A binder to this site on bacterial DNA primase faced mixed chemistry: a largely helical surface where nonpolar side chains, which favor burial, lay beside charged ones, which need water or a polar partner. Every effect on binding described here was inferred from computed models of the complex, and neither structures nor outcomes were measured.

Target: MAHQSHLRPDSARIGTIDFPTVNRAALAALPALLGRWLPDGKKQGHEWVSRNPKRGDRKPGSFSVNLNTGRWADFAEADARGGDVISLAAYLASVTQYEAACELAKMLGLKGGAE

Starting nanobody: EVQLQASGGGLVQAGGSLRLSCAASGRTDDIWFTAWFRQAPGKEREFVTAIALSSGRTSYTDSVKGRFTISRDNAKNTVYLEMNSLKPEDTAVYYCATLDMSSAPTVRYAEGYAYWGQGTQVTVSS

Modelled complex:
Amino acid sequence: MAHQSHLRPDSARIGTIDFPTVNRAALAALPALLGRWLPDGKKQGHEWVSRNPKRGDRKPGSFSVNLNTGRWADFAEADARGGDVISLAAYLASVTQYEAACELAKMLGLKGGAE
Amino acid sequence: EVQLQASGGGLVQAGGSLRLSCAASGRTDDIWFTAWFRQAPGKEREFVTAIALSSGRTSYTDSVKGRFTISRDNAKNTVYLEMNSLKPEDTAVYYCATLDMSSAPTVRYAEGYAYWGQGTQVTVSS
């Protein structure tokens, strides 16, 4: 039966991942993720405040993630900042944002790679 | 649940070579990184190397760069550590471990790794 051959999955045809969709889903799960990702942190208002695990920091409280937006920064390190959960995961794992987005999508059960 | 089987350790003279294997079974489709850690007697477990299974990206601790090579064979769910120019300081129990995004994505830190193999002993005689 050949009349179904034109129904190809759009999400997989070029290998592109939809960053906004992944970020929205990650943001919705962010408190649970940070409990696992930054376990020495604590919620302070709308922020998850912890040490930066990549620096072996003995000075807690320099790393902050906004739970409403996913923006993050290490106030002890000028270049360590980002605007979303994908960039946070990429920073923590030292990988590209594309690779982090793919792994986040898989974990969150999103789209073609999620099943 | 992932099960890991580390193997390939042994006794070797300084300057020799060994190849370790880490075979994964169970729910292997979520593994992001597989890493090797080692622990010498009386010392803390330390990071040696890691590989991202999908991208092939690698990371090495400074003391093994140029001597150790991590590689993967995704079809066999197996990661290898080729250790060359071995030194007595490399004597340790070597553990493989796996990381996925549902735990801490801090690749060089043992606390982020959810599943661990039993160790395999590497002994390098002088």

Residues are numbered sequentially along each chain, without an antibody numbering scheme. Each round was compared with the best design so far.

Round 1 made the substitution P105N in CDR3, and it ranked worse. Pro105 had rested against the target's Trp37 and Leu92 and shared a backbone hydrogen bond with its Ala93. The asparagine variant could not be placed reliably, perhaps because it lacked the ring's nonpolar surface and rigidity.

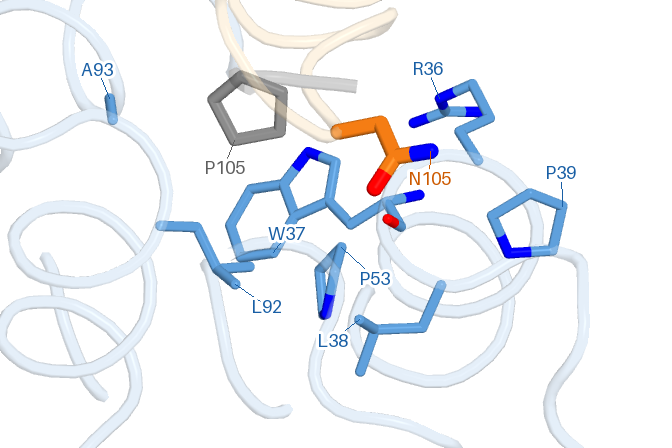
P105N near target Trp37, Leu92 and Ala93, with the old side chain gray, the new one orange and target residues blue. These views use one predicted model apiece and draw its polar contacts as dashes; a bond that most other predictions lack is treated as absent in the text.

Round 2 paired D29S in CDR1 with A52M in CDR2, ranked better, and was carried forward. Ser29 kept the backbone hydrogen bond to target Lys106. Where alanine had only grazed target Glu99, the longer Met52 lay against both it and Val95, although the binder's Trp32 and Ser55 lost their hydrogen bonds to Glu99. The added packing may have helped, but neither substitution was tested alone.

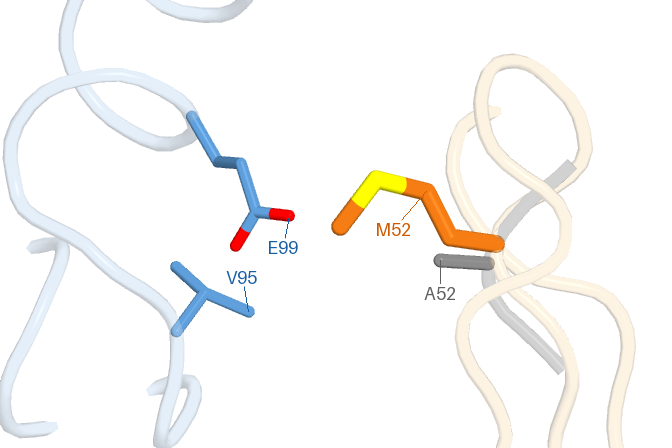
A52M beside target Val95 and Glu99.

With M101V and P105Q in CDR3, round 3 ranked far worse. Met101 had reached the target's Trp37, Glu103, Leu104 and Met107, and the variant had no dependable binding mode. Short, branched valine probably could not span that patch, while glutamine removed the proline ring again.

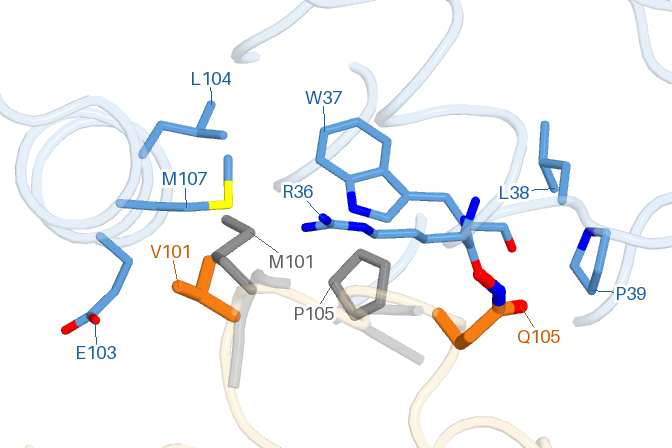
M101V and P105Q with target Trp37, Glu103, Leu104 and Met107.

Round 4 tried F33T in CDR1, which also ranked far worse. Phe33 had leaned on target Val95, and with threonine the modelled complex became uncertain. The ring may have supported the binder's own loops as well as covering the valine.

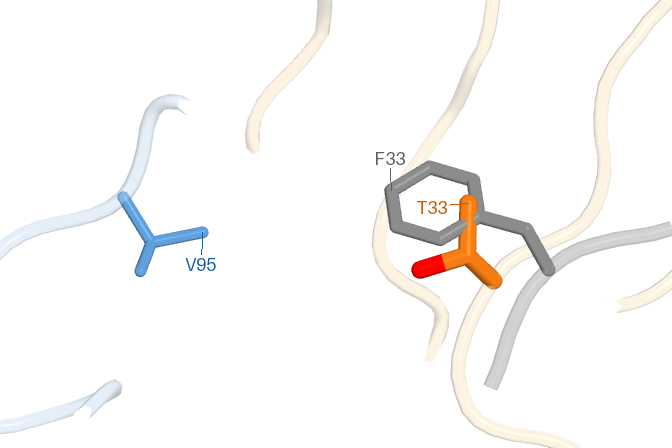
F33T next to target Val95.

D30E in CDR1 and A104W in CDR3 made up round 5, and the ranking was far worse. Asp30 had only brushed the target's Glu103 and Lys106, whereas Ala104 had sat directly against its Trp37. No convincing complex emerged. Crowding by the bulky indole was a plausible cause, though the glutamate could not be ruled out.

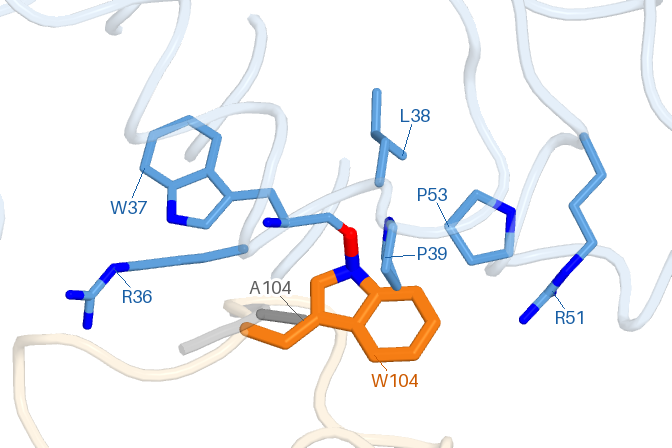
A104W near target Arg36, Trp37 and Pro53.

In round 6, W32F in CDR1 ranked better and was kept. The smaller ring still touched the target's Ala93, Val95 and Glu103. In CDR2, Met52 traded target Val95 for Glu103, Ser54 gained a hydrogen bond to Glu103, and Ser55 recovered its bond to Glu99. Trimming the ring seemed to give that neighboring loop room to settle.

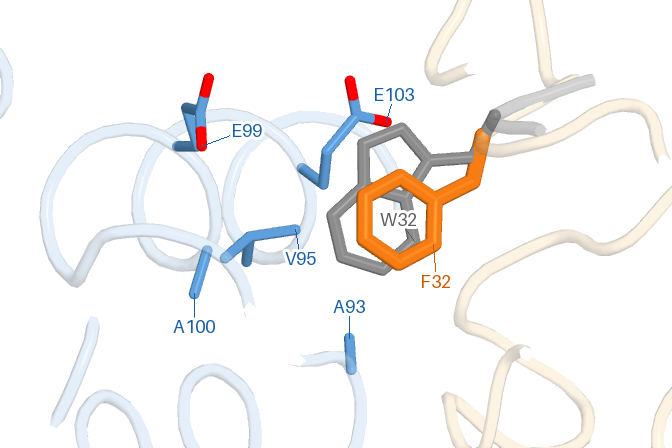
W32F among target Ala93, Val95, Glu99 and Glu103.

Round 7 combined F32R with Y109K in CDR3 and ranked far worse. Phe32 had covered a partly nonpolar patch, and Tyr109 had lain on target Pro53 while hydrogen bonding to its backbone. With two flexible cations replacing the rings, the binder's position was unresolved, possibly reflecting the cost of burying charge.

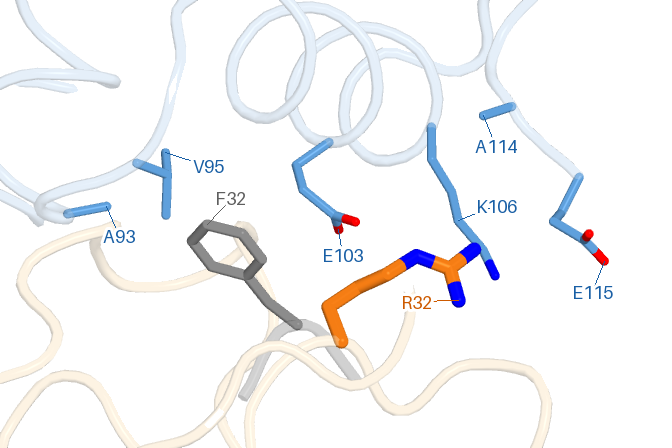
F32R with target Ala93, Val95, Glu103 and Lys106.

M52Y, in round 8, ranked worse. Tyrosine kept contact with target Glu99 and hydrogen bonded to Glu103, but the binder's Ser54 and Ser55 lost their bonds to those glutamates, and its Arg57 came off target Val95. The stiff ring apparently disturbed CDR2 more than some extra packing by Met101 could repay.

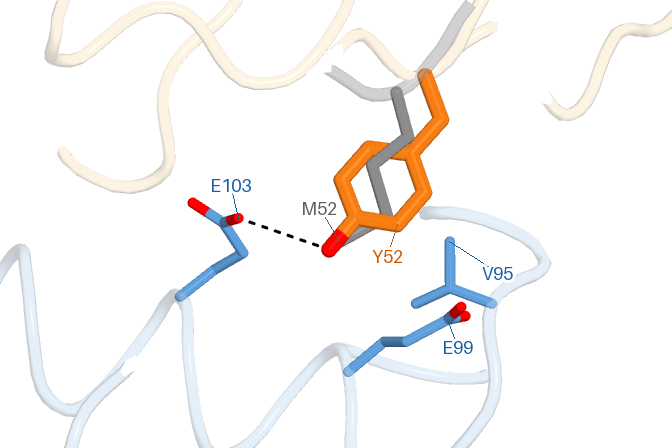
M52Y beside target Val95, Glu99 and Glu103.

Round 9 introduced F33Y and S54P, and the pair ranked far worse. Phe33 had contacted target Val95 and Ser54 had bonded to target Glu103, but the variant gave no trustworthy arrangement. Proline cannot donate a hydrogen bond, and tyrosine's hydroxyl may have fitted poorly, so either could have been responsible.

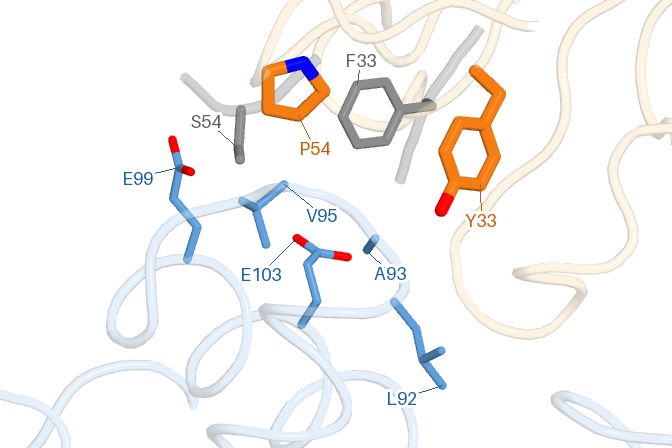
F33Y and S54P near target Val95, Glu99 and Glu103.

A worse ranking followed R57S in CDR2 in round 10. Arg57 had lain along the target's Val95 and Glu99, forming a salt bridge with the latter. Serine managed only a hydrogen bond to Glu99, which suggested that arginine's charge, reach or both mattered.

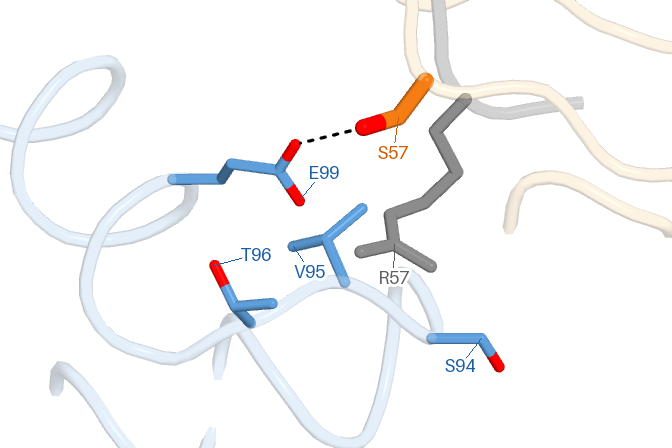
R57S with target Val95 and Glu99.

Round 11, S102Q in CDR3, ranked about the same and was not adopted. Glutamine preserved the backbone hydrogen bond to target Arg36 and the contact with target Met107, while the binder's Met101 lost its packing against Trp37. The longer side chain found no new partner.

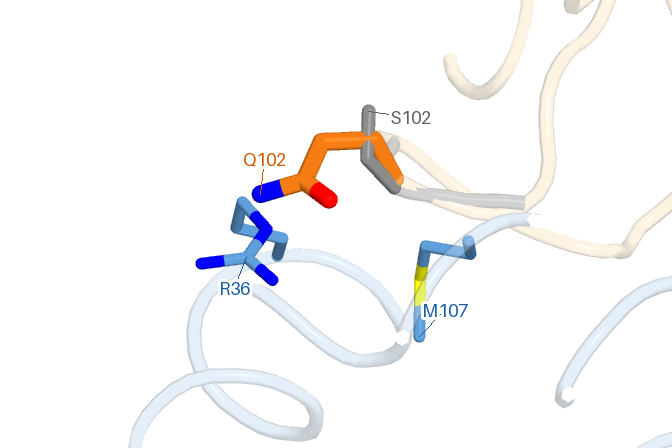
S102Q beside target Arg36 and Met107.

Round 12 brought S102A and Y109L, which ranked better and became the best design so far. Ala102 retained serine's contacts, Leu109 stayed on target Pro53 without tyrosine's hydrogen bond, and Met101 picked up target Ala89. Nonpolar side chains may have suited the target's Met107 and Pro53, though the credit could not be divided.

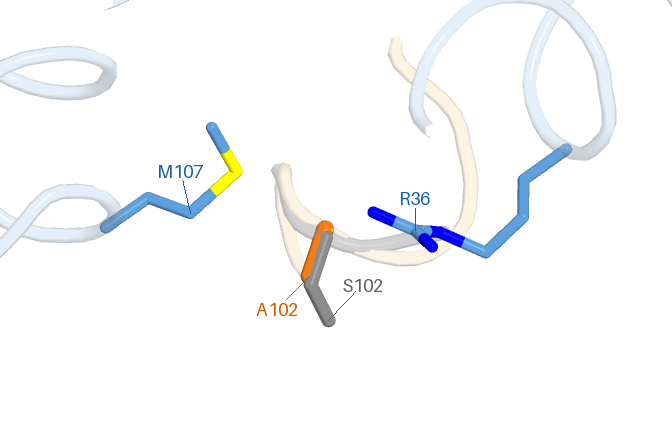
S102A beside target Arg36 and Met107.

D100T in CDR3 ranked better in round 13 and was retained. Neither residue made a lasting contact with the target, but the binder's Ile31 gained a backbone hydrogen bond to target Lys106. The benefit was presumably indirect, through loop shape or the removal of a negative charge.

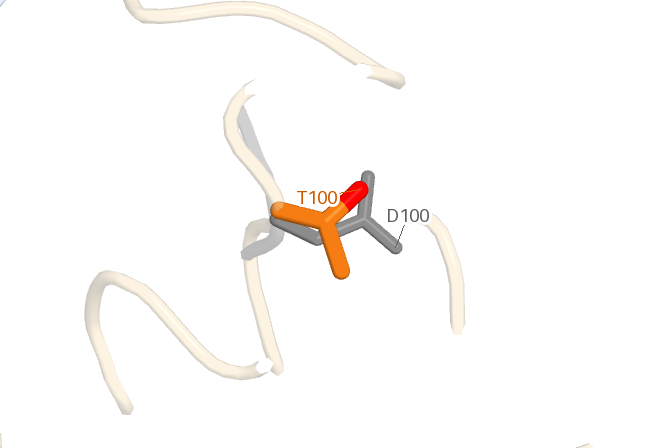
D100T, with no target residue close enough to be drawn.

Round 14 joined S29G to R57F and ranked far worse. Gly29 still bonded through its backbone to target Lys106, and Phe57 still covered target Val95, but the salt bridge to Glu99 was gone. That loss echoed R57S, although glycine's flexibility might have added to the damage.

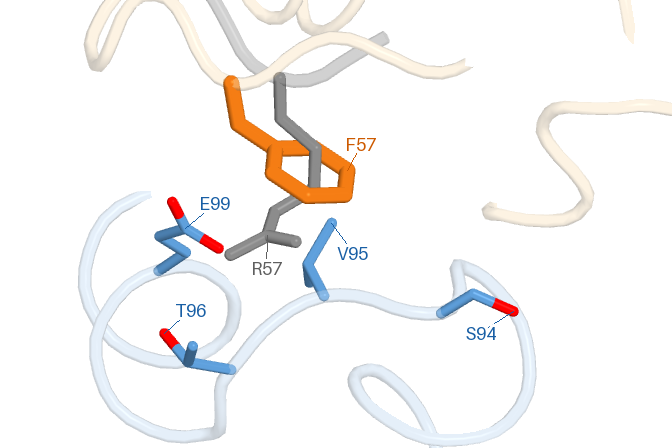
R57F with target Val95 and Glu99.

For round 15, M101I came with the reversion A102S, and the design ranked worse. Ile101 held the backbone bond to target Trp37 but no longer packed against it or Ala89, and the binder's Ile31 lost its bond to Lys106. Ser102 matched alanine's contacts, so isoleucine's shorter reach was the likelier, though unproven, cause.

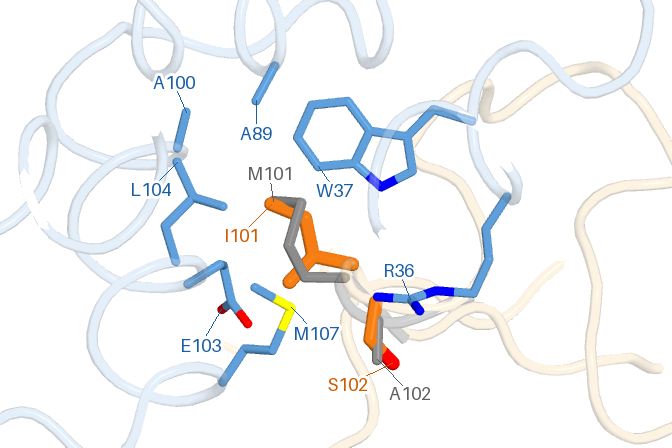
M101I and A102S among target Arg36, Trp37, Ala89 and Met107.

Round 16 tested S54L with A102G, and it too ranked worse. Leu54 merely skimmed target Glu103, where serine had made a hydrogen bond. Gly102 kept the backbone bond to target Arg36 but had no methyl group to offer Met107. Both losses could have contributed.

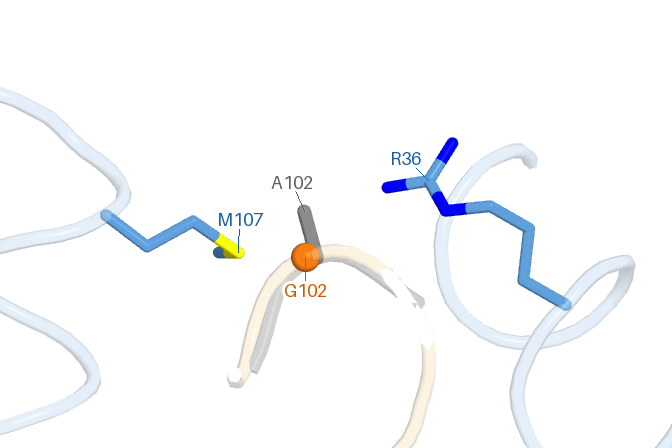
A102G beside target Arg36 and Met107.

In round 17, F32W and P105S together ranked far worse. Phe32 had sat by target Val95 and Pro105 by target Trp37, and without them the prediction settled on no clear complex. The result agreed with the earlier preferences for the smaller ring and for proline.

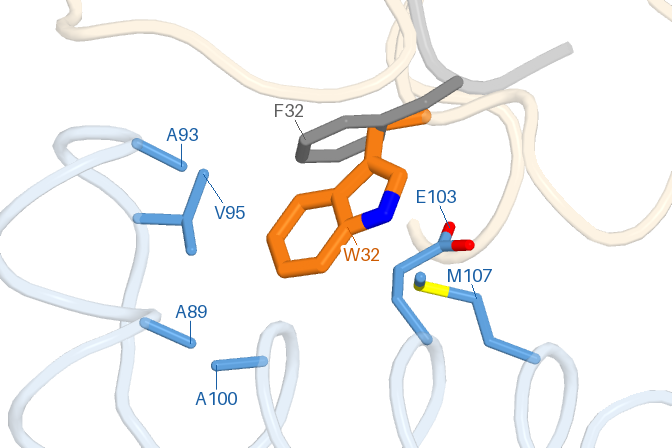
F32W among target Ala93, Val95 and Glu103.

The overall best was the round 13 design, carrying D29S, W32F, A52M, D100T, S102A and Y109L. It ranked far better than the start, and its interface was predicted with confidence.

Final nanobody: EVQLQASGGGLVQAGGSLRLSCAASGRTSDIFFTAWFRQAPGKEREFVTAIMLSSGRTSYTDSVKGRFTISRDNAKNTVYLEMNSLKPEDTAVYYCATLTMASAPTVRLAEGYAYWGQGTQVTVSS

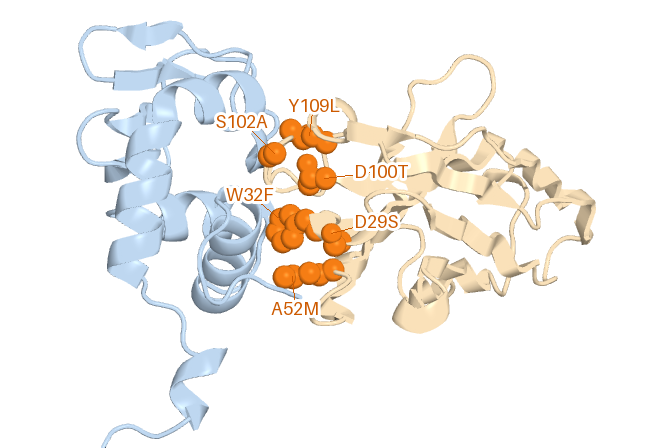
The final complex, with the target pale blue, the binder pale orange and side chains that differ from the start as orange spheres.

The predictions favored a largely nonpolar CDR3 face, held by backbone hydrogen bonds to the target's Arg36, Trp37 and Ala93. On the binder, that meant a long, flexible Met101, small alanines at 102 and 104, and proline at 105, with leucine sufficient at 109 and threonine preferred to aspartate at 100. In CDR1, phenylalanines at 32 and 33 covered target Val95. CDR2 met the target's Glu99 and Glu103 with a pliable Met52, hydrogen bonds from Ser54 and Ser55, and the positive charge of Arg57.

The changes to avoid, by these predictions, were replacing the binder's Pro105, Phe33 or Arg57, or using tryptophan at 32 or tyrosine at 52. On the weaker evidence of paired substitutions, the models also disfavored branched residues at 101, glycine at 102, bulk at 104, positive charges at 32 and 109, and loss of the hydroxyl at 54.